Client: The target is CutA, a divalent-cation tolerance protein from the Patescibacteria group, and the binder is an antibody Fv.

Target sequence: MAKSGYLRVLISAENSAQANTILDALLGKKLVAGGMITKGPAKVWWKGEIVEMEYYNISVLTKEMHRKAVIAQVKQVSVEEVPMIALFPLEGNKELLDWIDVSIR

Starting design: VH: EVQLQQSGAELVKPGASVKLSCTASGFTSDFYVAHWVKQRPEQGLEWIGRIIPVFGDIRYDPKFQGKATITADTSSNSAYLQVSSLTSEDTAVYYCARGDIRHKAMEYWGQGTSVTVSS VL: DIQMTQTTSSLSASLGDRVTISCRASQDILILLNWYQQKPDGTVKLLIYYATSLHSGVPSRFSGSGSGTDYSLTISNLEQEDVATYFCQQFYGGLRTFGGGTKLEIK

Predicted structure:
């Protein structure tokens, strides 16, 4: 499957304040077109145990060309030494992709 | 609870090198961050750098690049700081500190190791 | 390089007082700031992370506040054990920079 040139990026956040700090930083540098913050229950393996927590996730939309810059900015402003950053190729309707193109040129 | 034990005081000559150690006890994860911090007499704290041993990821403050070398040995749960080409400005107490990869705070601190560079 | 300034190097107060220690960054650090306590014997402890989050085991009389370039540590109901030097520390990016410290003494 050919790469679309667009990305959805999922970014871990410890709490609402951190999630907003990261999203605002990405938006302020015009590295992402927009984002959604969600929170919910999570279970993870940590230090040999399953730990339950509230987990914040930042979902943002960008272009492939901004991959490295998005990762770098998240690492710069995250409270986590190693924030979890997942990147997904994005396909979408023309209007969505056009909106991304005009928002972050 | 994590406790950090640092190696003993050092009296060293200018131009030499010194290697300090810091060993953690208690339950620890492989996903930890080991830091080194310098404090010259009656002065503030200076962050030297940190290592994330599981990833081999090392970061130094530019002021210590080439002067300090941070290593770790995960099998002994130890971190090390080597300071080279010692001068009187290297006379200080050196602290190790630990956190984990989920935060950038120095959560646990060792007792400090005094290094005296004497000509 | 981000510089952290604690303009008050020494502060005297009485038991029971409320004291505020200030810290200023040379640029916006997006609340990426910690506070540490160094006792006279050299023991260092984390007090507050991420500007306002109290570290485990730290008494509730300690609190942090601020945003942008200006941050504060407040100690209410000052106790003898609070005699120490207090350092702010930014962690914007991959580096850490401490303020010069504020030594707190009891009159």

Where does the antibody sit?

Consultant: It covers the target's loop from Ser78 to Val82, the adjoining helix end, and nearby Gln18, Thr21, Trp46 and Lys47. All structures and binding effects here come from computer prediction, not laboratory testing. Numbering runs sequentially along each chain. Antibody residues are labelled heavy or light; the rest are the target's. Each step modifies the parent, the best design so far.

Client: What do light Y49F and Y92L do? Light Tyr49, in the framework, has no steady contact, while light Tyr92 hydrogen-bonds to Gln76 and rests against it and Val77.

Consultant: Predicted binding is improved, and both are kept. Light Phe49 reaches Val79, light Leu92 only grazes its neighbours, and heavy His103 gains a hydrogen bond to Glu14. Covering nonpolar Val79 plausibly helps, though the mutations are not separated.

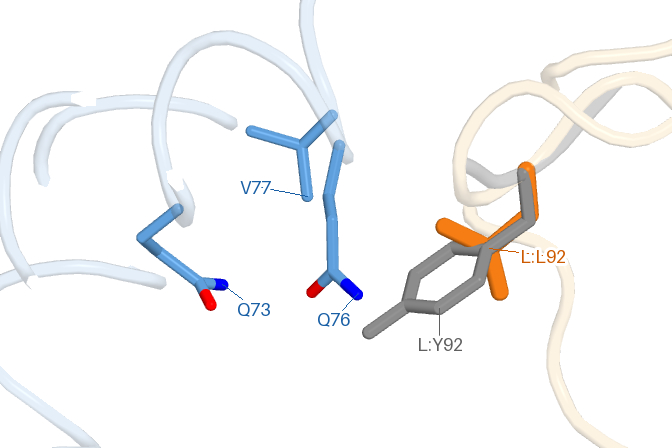
Light Y92L near Gln76 and Val77, with the old side chain gray, the new one orange and target residues blue. Throughout, dashed lines are the polar contacts of just the one model drawn; the description keeps to bonds found in a majority of the models.

Client: What about heavy F55D, I101F and R102G with light S53N? Heavy Phe55 touches Val82, heavy Ile101 touches Trp46 and Val82, and heavy Arg102 touches Trp46. Light Ser53 lacks a steady partner.

Consultant: This ranks worse, so the parent stays. Heavy Phe101 keeps the old contacts, but heavy Asp55 leaves Val82, heavy Gly102 merely brushes the target, and light Asn53 finds nothing. Less cover over Trp46 and Val82 may be the cost.

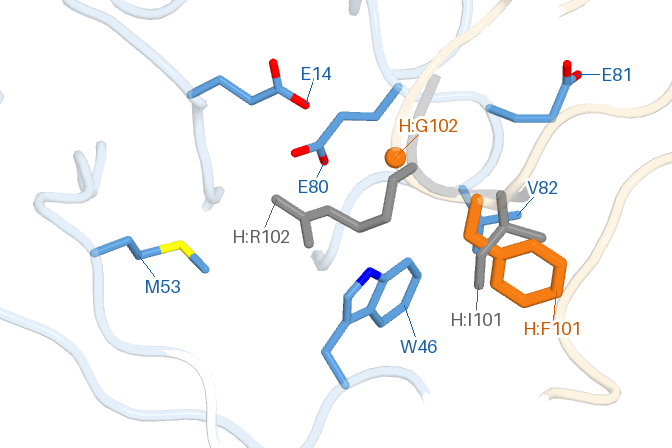
Heavy I101F and R102G with Glu14, Trp46 and Val82.

Client: And heavy I101F with heavy F31E? Heavy Ile101 also makes backbone hydrogen bonds with Glu81 and Val82; heavy Phe31 has no steady contact in this parent.

Consultant: The pair outperforms the parent in silico and is carried forward. Heavy Phe101 preserves those bonds and lies against Trp46 and Val82, while heavy Glu31 reaches Trp46. An aromatic ring probably suits this hydrophobic patch, though either mutation could contribute.

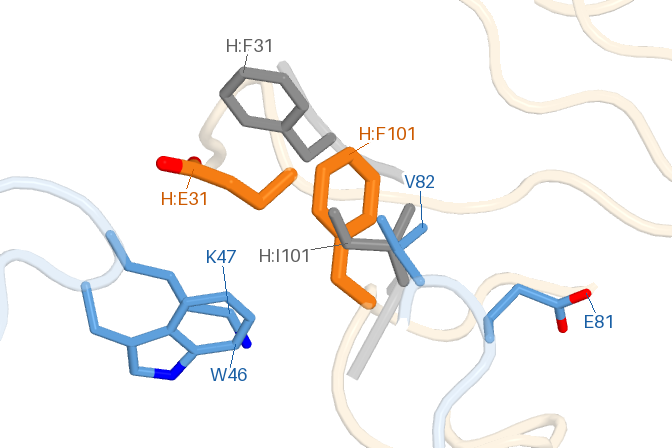
Heavy I101F and F31E with Trp46, Lys47 and Val82.

Client: How do heavy R102W and K104Q fare? In CDR-H3, heavy Arg102 now forms a salt bridge with Glu14 and touches Trp46 and Met53. Heavy Lys104 lies along Val79 to Glu81, hydrogen-bonding to the backbone of Lys75, Ser78 and Val79.

Consultant: They score below the parent. Heavy Trp102 meets Val44, Trp46 and Tyr55 but forfeits the salt bridge, and heavy Gln104 loses Lys75. Lysine's positive tip likely suits the backbone carbonyls at that helix end better than a neutral amide.

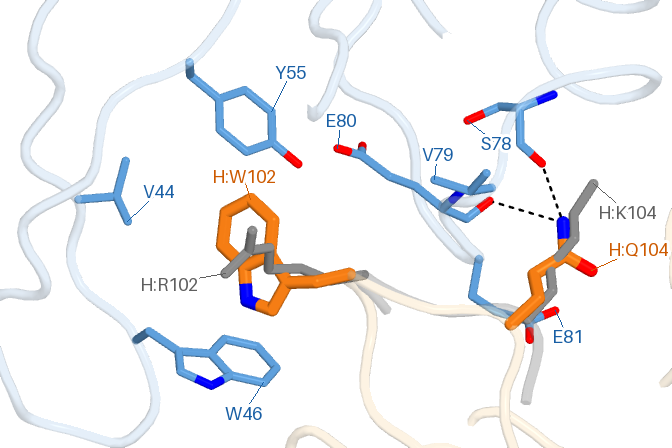
Heavy K104Q and R102W with Trp46, Ser78 and Glu80.

Client: Consider heavy F27L and F101V with light L30I and L92G. Heavy Phe27 has no steady contact and heavy Phe101 covers Trp46 and Val82. Light Leu30 touches Thr21 and Val77, and light Leu92 touches Gln76 and Val77.

Consultant: Predicted binding is greatly reduced. Heavy Val101 keeps the same partners with less bulk, and heavy Leu27 has none. Both light positions release Val77, and the bonds to Glu14 disappear. Thinner hydrophobic packing is a plausible cause.

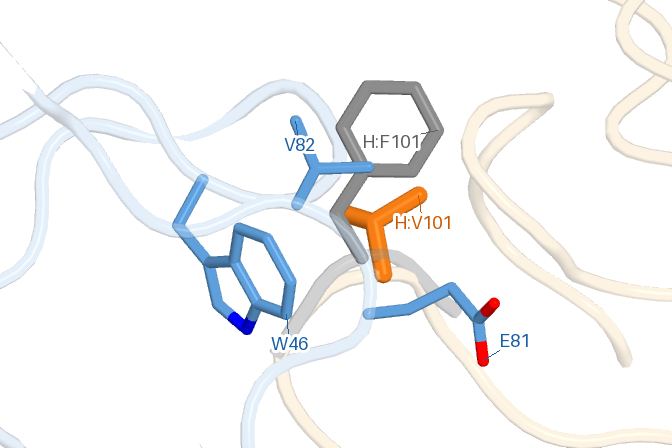
Heavy F101V with Trp46, Glu81 and Val82.

Client: What happens with heavy V33A and light F49I? Heavy Val33 sits against Glu81, and light Phe49 against Val79.

Consultant: The design ranks far worse. Heavy Ala33 still meets Glu81, but light Ile49 misses Val79, and heavy His103 loses its bond to Glu14. The smaller side chains may leave the interface poorly supported.

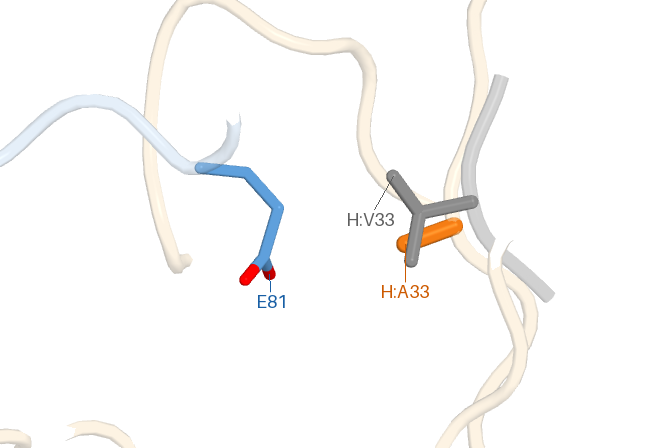
Heavy V33A beside Glu81.

Client: And heavy R102T with light L92V? Heavy Arg102 engages Glu14, Trp46 and Met53; light Leu92 engages Gln76 and Val77.

Consultant: That is inferior by the score. Heavy Thr102 retains only Trp46 and light Val92 only Gln76, while light Phe49 slips off Val79. These short, branched side chains probably lack the reach.

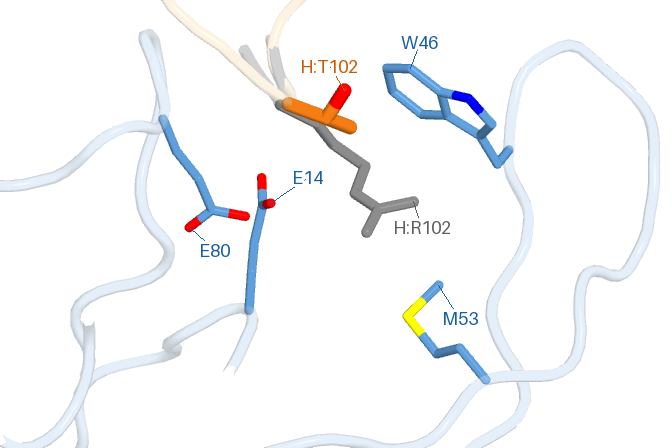
Heavy R102T with Glu14, Trp46 and Met53.

Client: In CDR-H2, heavy Ile52 skims Glu81 and Val82, and heavy Phe55 rests on Val82. What do heavy I52F and F55M do?

Consultant: They underperform by a wide margin in silico. Heavy Phe52 takes over Val82 and heavy Met55 loses it, while heavy Glu31 leaves Trp46 and heavy Arg102 loses its salt bridge. The relocated ring may disturb neighbouring loops.

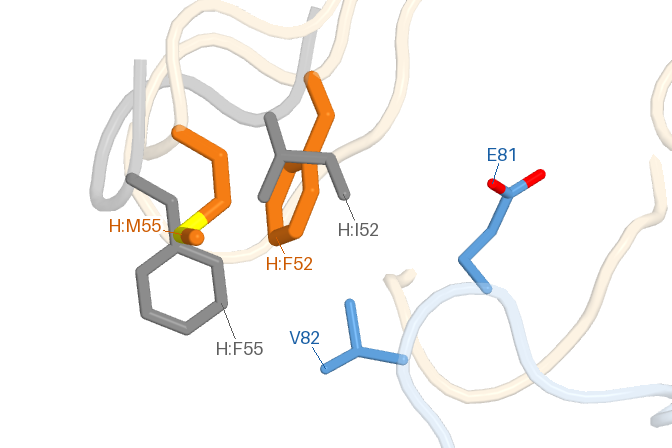
Heavy I52F and F55M with Glu81 and Val82.

Client: What of heavy V33P and light G94V? Heavy Val33 contacts Glu81, whereas light Gly94 has no steady partner.

Consultant: Predicted binding is reduced. Heavy Pro33 hardly reaches Glu81 and light Val94 finds no partner. Heavy Ser29 and Glu31 lose their contacts as heavy Tyr32 meets Lys47, suggesting that proline reshapes CDR-H1.

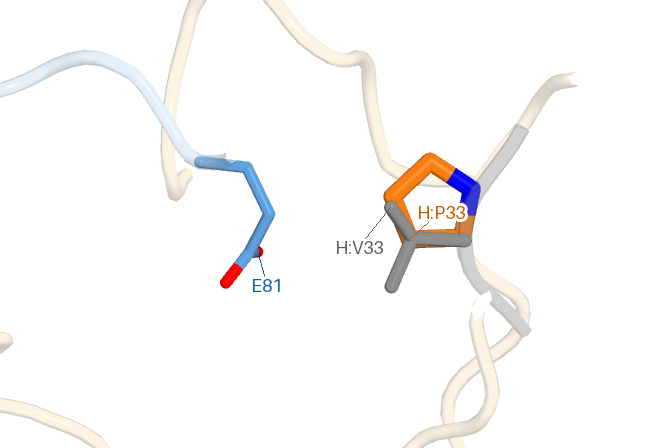
Heavy V33P beside Glu81.

Client: Take heavy R50K and A105S with light I31K and G94D. Of the old residues, only heavy Arg50 has a steady contact, a salt bridge with Glu81.

Consultant: This scores above the parent and replaces it. Heavy Lys50 keeps the bridge and also nestles against Glu81. Heavy Phe27 gains Lys47, and heavy Lys104 adds a bond to the Gln76 backbone. Heavy Ser105 and light Lys31 make no steady contact, and light Asp94 puts a like charge near Glu81. A closer fit may outweigh that repulsion, but no single mutation can be credited.

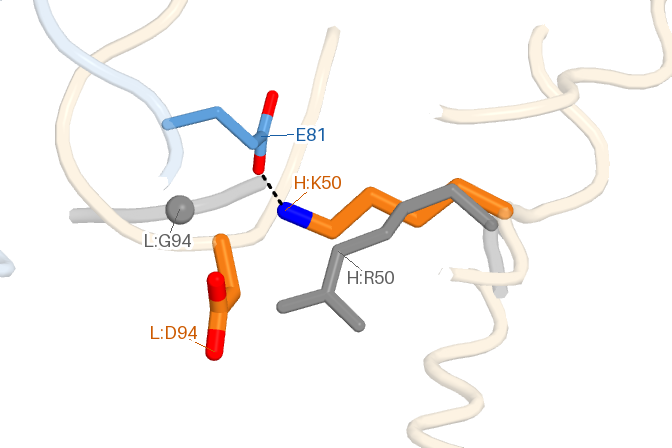
Heavy R50K and light G94D around Glu81.

Client: How about heavy R102S with light Y50E? Heavy Arg102 still spans Glu14, Trp46 and Met53, and light Tyr50 touches Gln18 and Val79.

Consultant: The pair ranks worse. Heavy Ser102 holds only Trp46. Light Glu50 keeps Val79 but loses Gln18 and sits near Glu14, where repulsion is likely just as the arginine's compensating charge is removed.

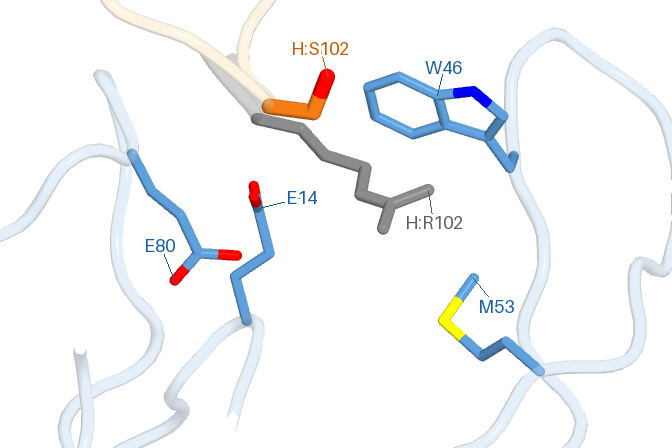
Heavy R102S with Glu14, Trp46 and Met53.

Client: And light Y50W with heavy D100S? Besides light Tyr50's hold on Gln18 and Val79, this involves heavy Asp100, which touches Trp46 and forms a salt bridge with Lys47.

Consultant: It scores below the parent. Light Trp50 keeps both partners and adds Ala17, but heavy Ser100 abandons Trp46 and Lys47. The lost charge pair probably outweighs the extra aromatic surface.

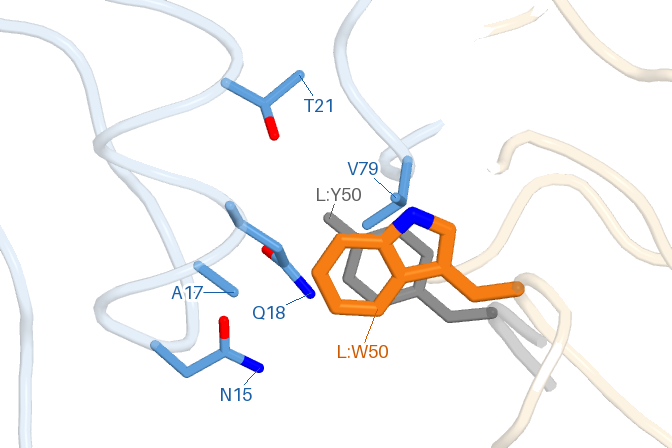
Light Y50W with Ala17, Gln18 and Val79.

Client: What follows from heavy F101N and K104S? Heavy Phe101 covers Trp46 and Val82, and heavy Lys104 runs along Val79 to Glu81, bonding to the backbone at the helix end.

Consultant: Predicted binding is sharply reduced. Heavy Asn101 keeps its backbone bonds and Val82 but loses Trp46. Heavy Ser104 bonds to Val79 and Glu81, yet falls short of the helix end. Local hydrogen bonds apparently cannot replace the ring's packing and the lysine's reach.

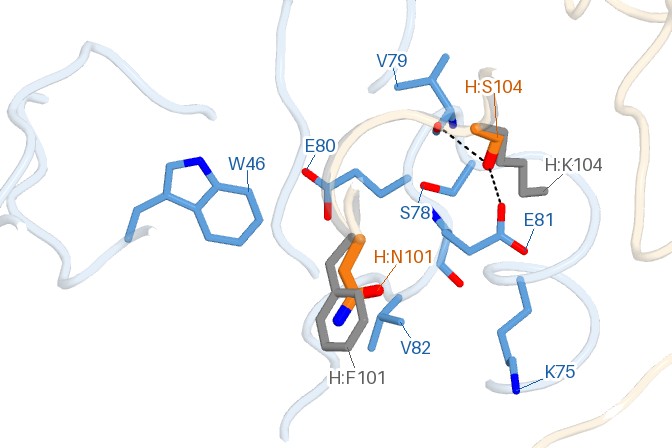
Heavy K104S and F101N with Trp46, Lys75 and Glu81.

Client: And heavy F101S and K104E, replacing that same ring by Trp46 and lysine along the loop?

Consultant: The result is far inferior by the score. No reliable bound arrangement emerges, so new contacts are unknown. Presumably serine leaves Trp46 uncovered, while glutamate is repelled by the carbonyls, Glu80 and Glu81.

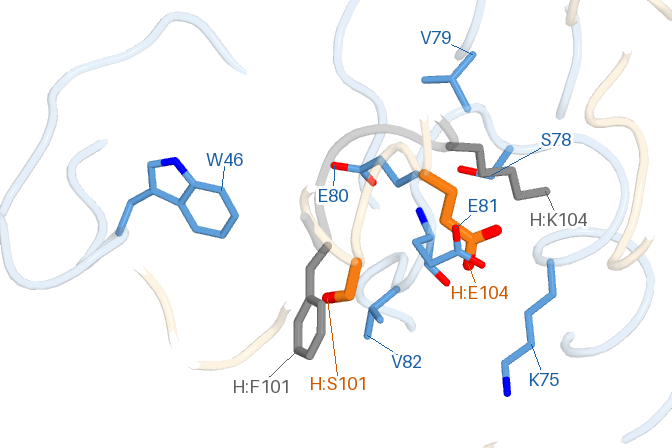
Heavy K104E and F101S laid onto the parent's pose, with Trp46, Glu80 and Glu81.

Client: What about heavy R102Q and K104H? These replace the arginine paired with Glu14 and the lysine bonded to the backbone of Lys75, Gln76 and Ser78.

Consultant: They rank far worse. Heavy Gln102 keeps only Trp46. Heavy His104 lies along the loop and bonds to Glu80 and Glu81, but misses the helix end. Losing positive charge against this acidic surface probably matters too.

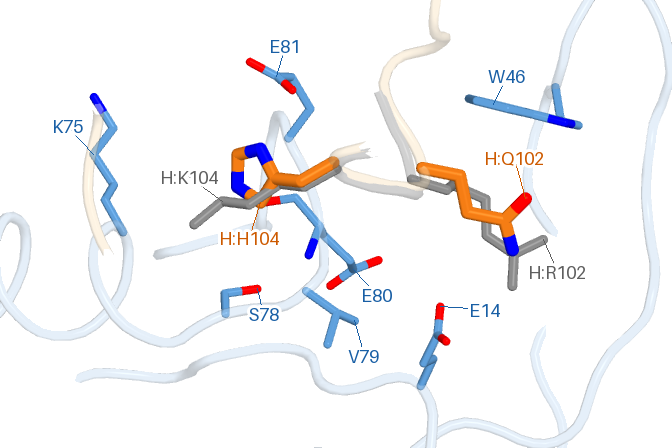
Heavy K104H and R102Q with Glu14, Lys75 and Glu81.

Client: Heavy Lys104 and light Phe91 both touch Val79. How do heavy K104Y and light F91Y fare?

Consultant: They underperform heavily in silico, and the prediction settles on no trustworthy placement. A bulky ring in the lysine's place and an added hydroxyl nearby could both crowd Val79, but that is conjecture.

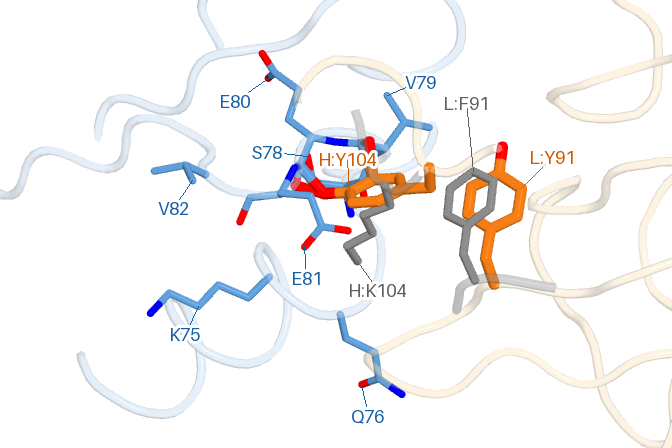
Heavy K104Y and light F91Y with Ser78, Val79 and Glu81.

Client: And heavy F55Y with R102L? Heavy Phe55 contacts Val82, and heavy Arg102 contacts Glu14, Trp46 and Met53.

Consultant: Predicted binding is essentially unchanged, and the parent stays. Heavy Tyr55 only grazes Val82, and heavy Leu102 keeps just Trp46. The contacts don't explain the tie, but it suggests the arginine's salt bridge is dispensable, perhaps when a hydrophobic side chain still covers Trp46.

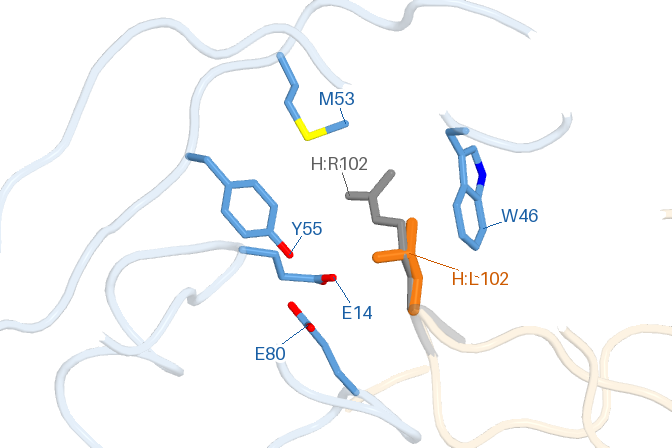
Heavy R102L with Glu14, Trp46 and Met53.

Client: What do heavy R102S and light F91Y do together? The arginine has those same partners, and light Phe91 rests against Val79.

Consultant: They score far below the parent. Heavy Ser102 retains only Trp46. Light Tyr91 scarcely meets Val79, and light Phe49 loses it, although light Leu32 moves in. The serine's earlier pairing fares less badly, which hints that the hydroxyl disrupts this nonpolar cluster.

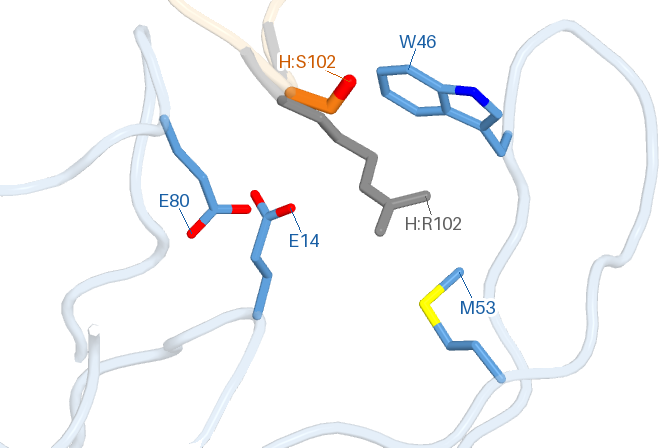
Heavy R102S with Glu14, Trp46 and Met53.

Client: Which design is best overall?

Consultant: The one carrying heavy F31E, R50K, I101F and A105S with light I31K, Y49F, Y92L and G94D. It ranks far better than the start, with a confidently predicted interface.

Final design: VH: EVQLQQSGAELVKPGASVKLSCTASGFTSDEYVAHWVKQRPEQGLEWIGKIIPVFGDIRYDPKFQGKATITADTSSNSAYLQVSSLTSEDTAVYYCARGDFRHKSMEYWGQGTSVTVSS VL: DIQMTQTTSSLSASLGDRVTISCRASQDILKLLNWYQQKPDGTVKLLIFYATSLHSGVPSRFSGSGSGTDYSLTISNLEQEDVATYFCQQFLGDLRTFGGGTKLEIK

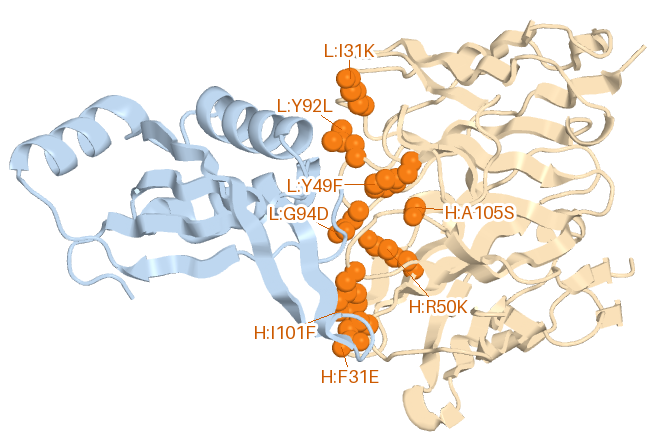
The final complex, with the target pale blue, the binder pale orange and changed side chains as orange spheres.

Client: So what does this target want?

Consultant: The predictions favor a CDR-H3 whose backbone pairs with the Val79 to Val82 stretch, with phenylalanine at heavy 101 covering Trp46 and Val82, and lysine at heavy 104 reaching the helix-end carbonyls. They favor complementary charges: heavy Asp100 for Lys47, and heavy Lys50 and light Arg96 for Glu81. Val79 suits the rings of light Phe49, Tyr50 and Phe91, and Val77 suits leucines at light 30 and 92. Heavy 102 takes arginine, or apparently leucine.

Most of this is inferred from combined mutations. On that basis, avoid replacing heavy Lys104 or Val33, shrinking heavy 101 or 102 to small or polar residues, moving the CDR-H2 ring, adding a hydroxyl at light 91, or placing an acid near Glu14.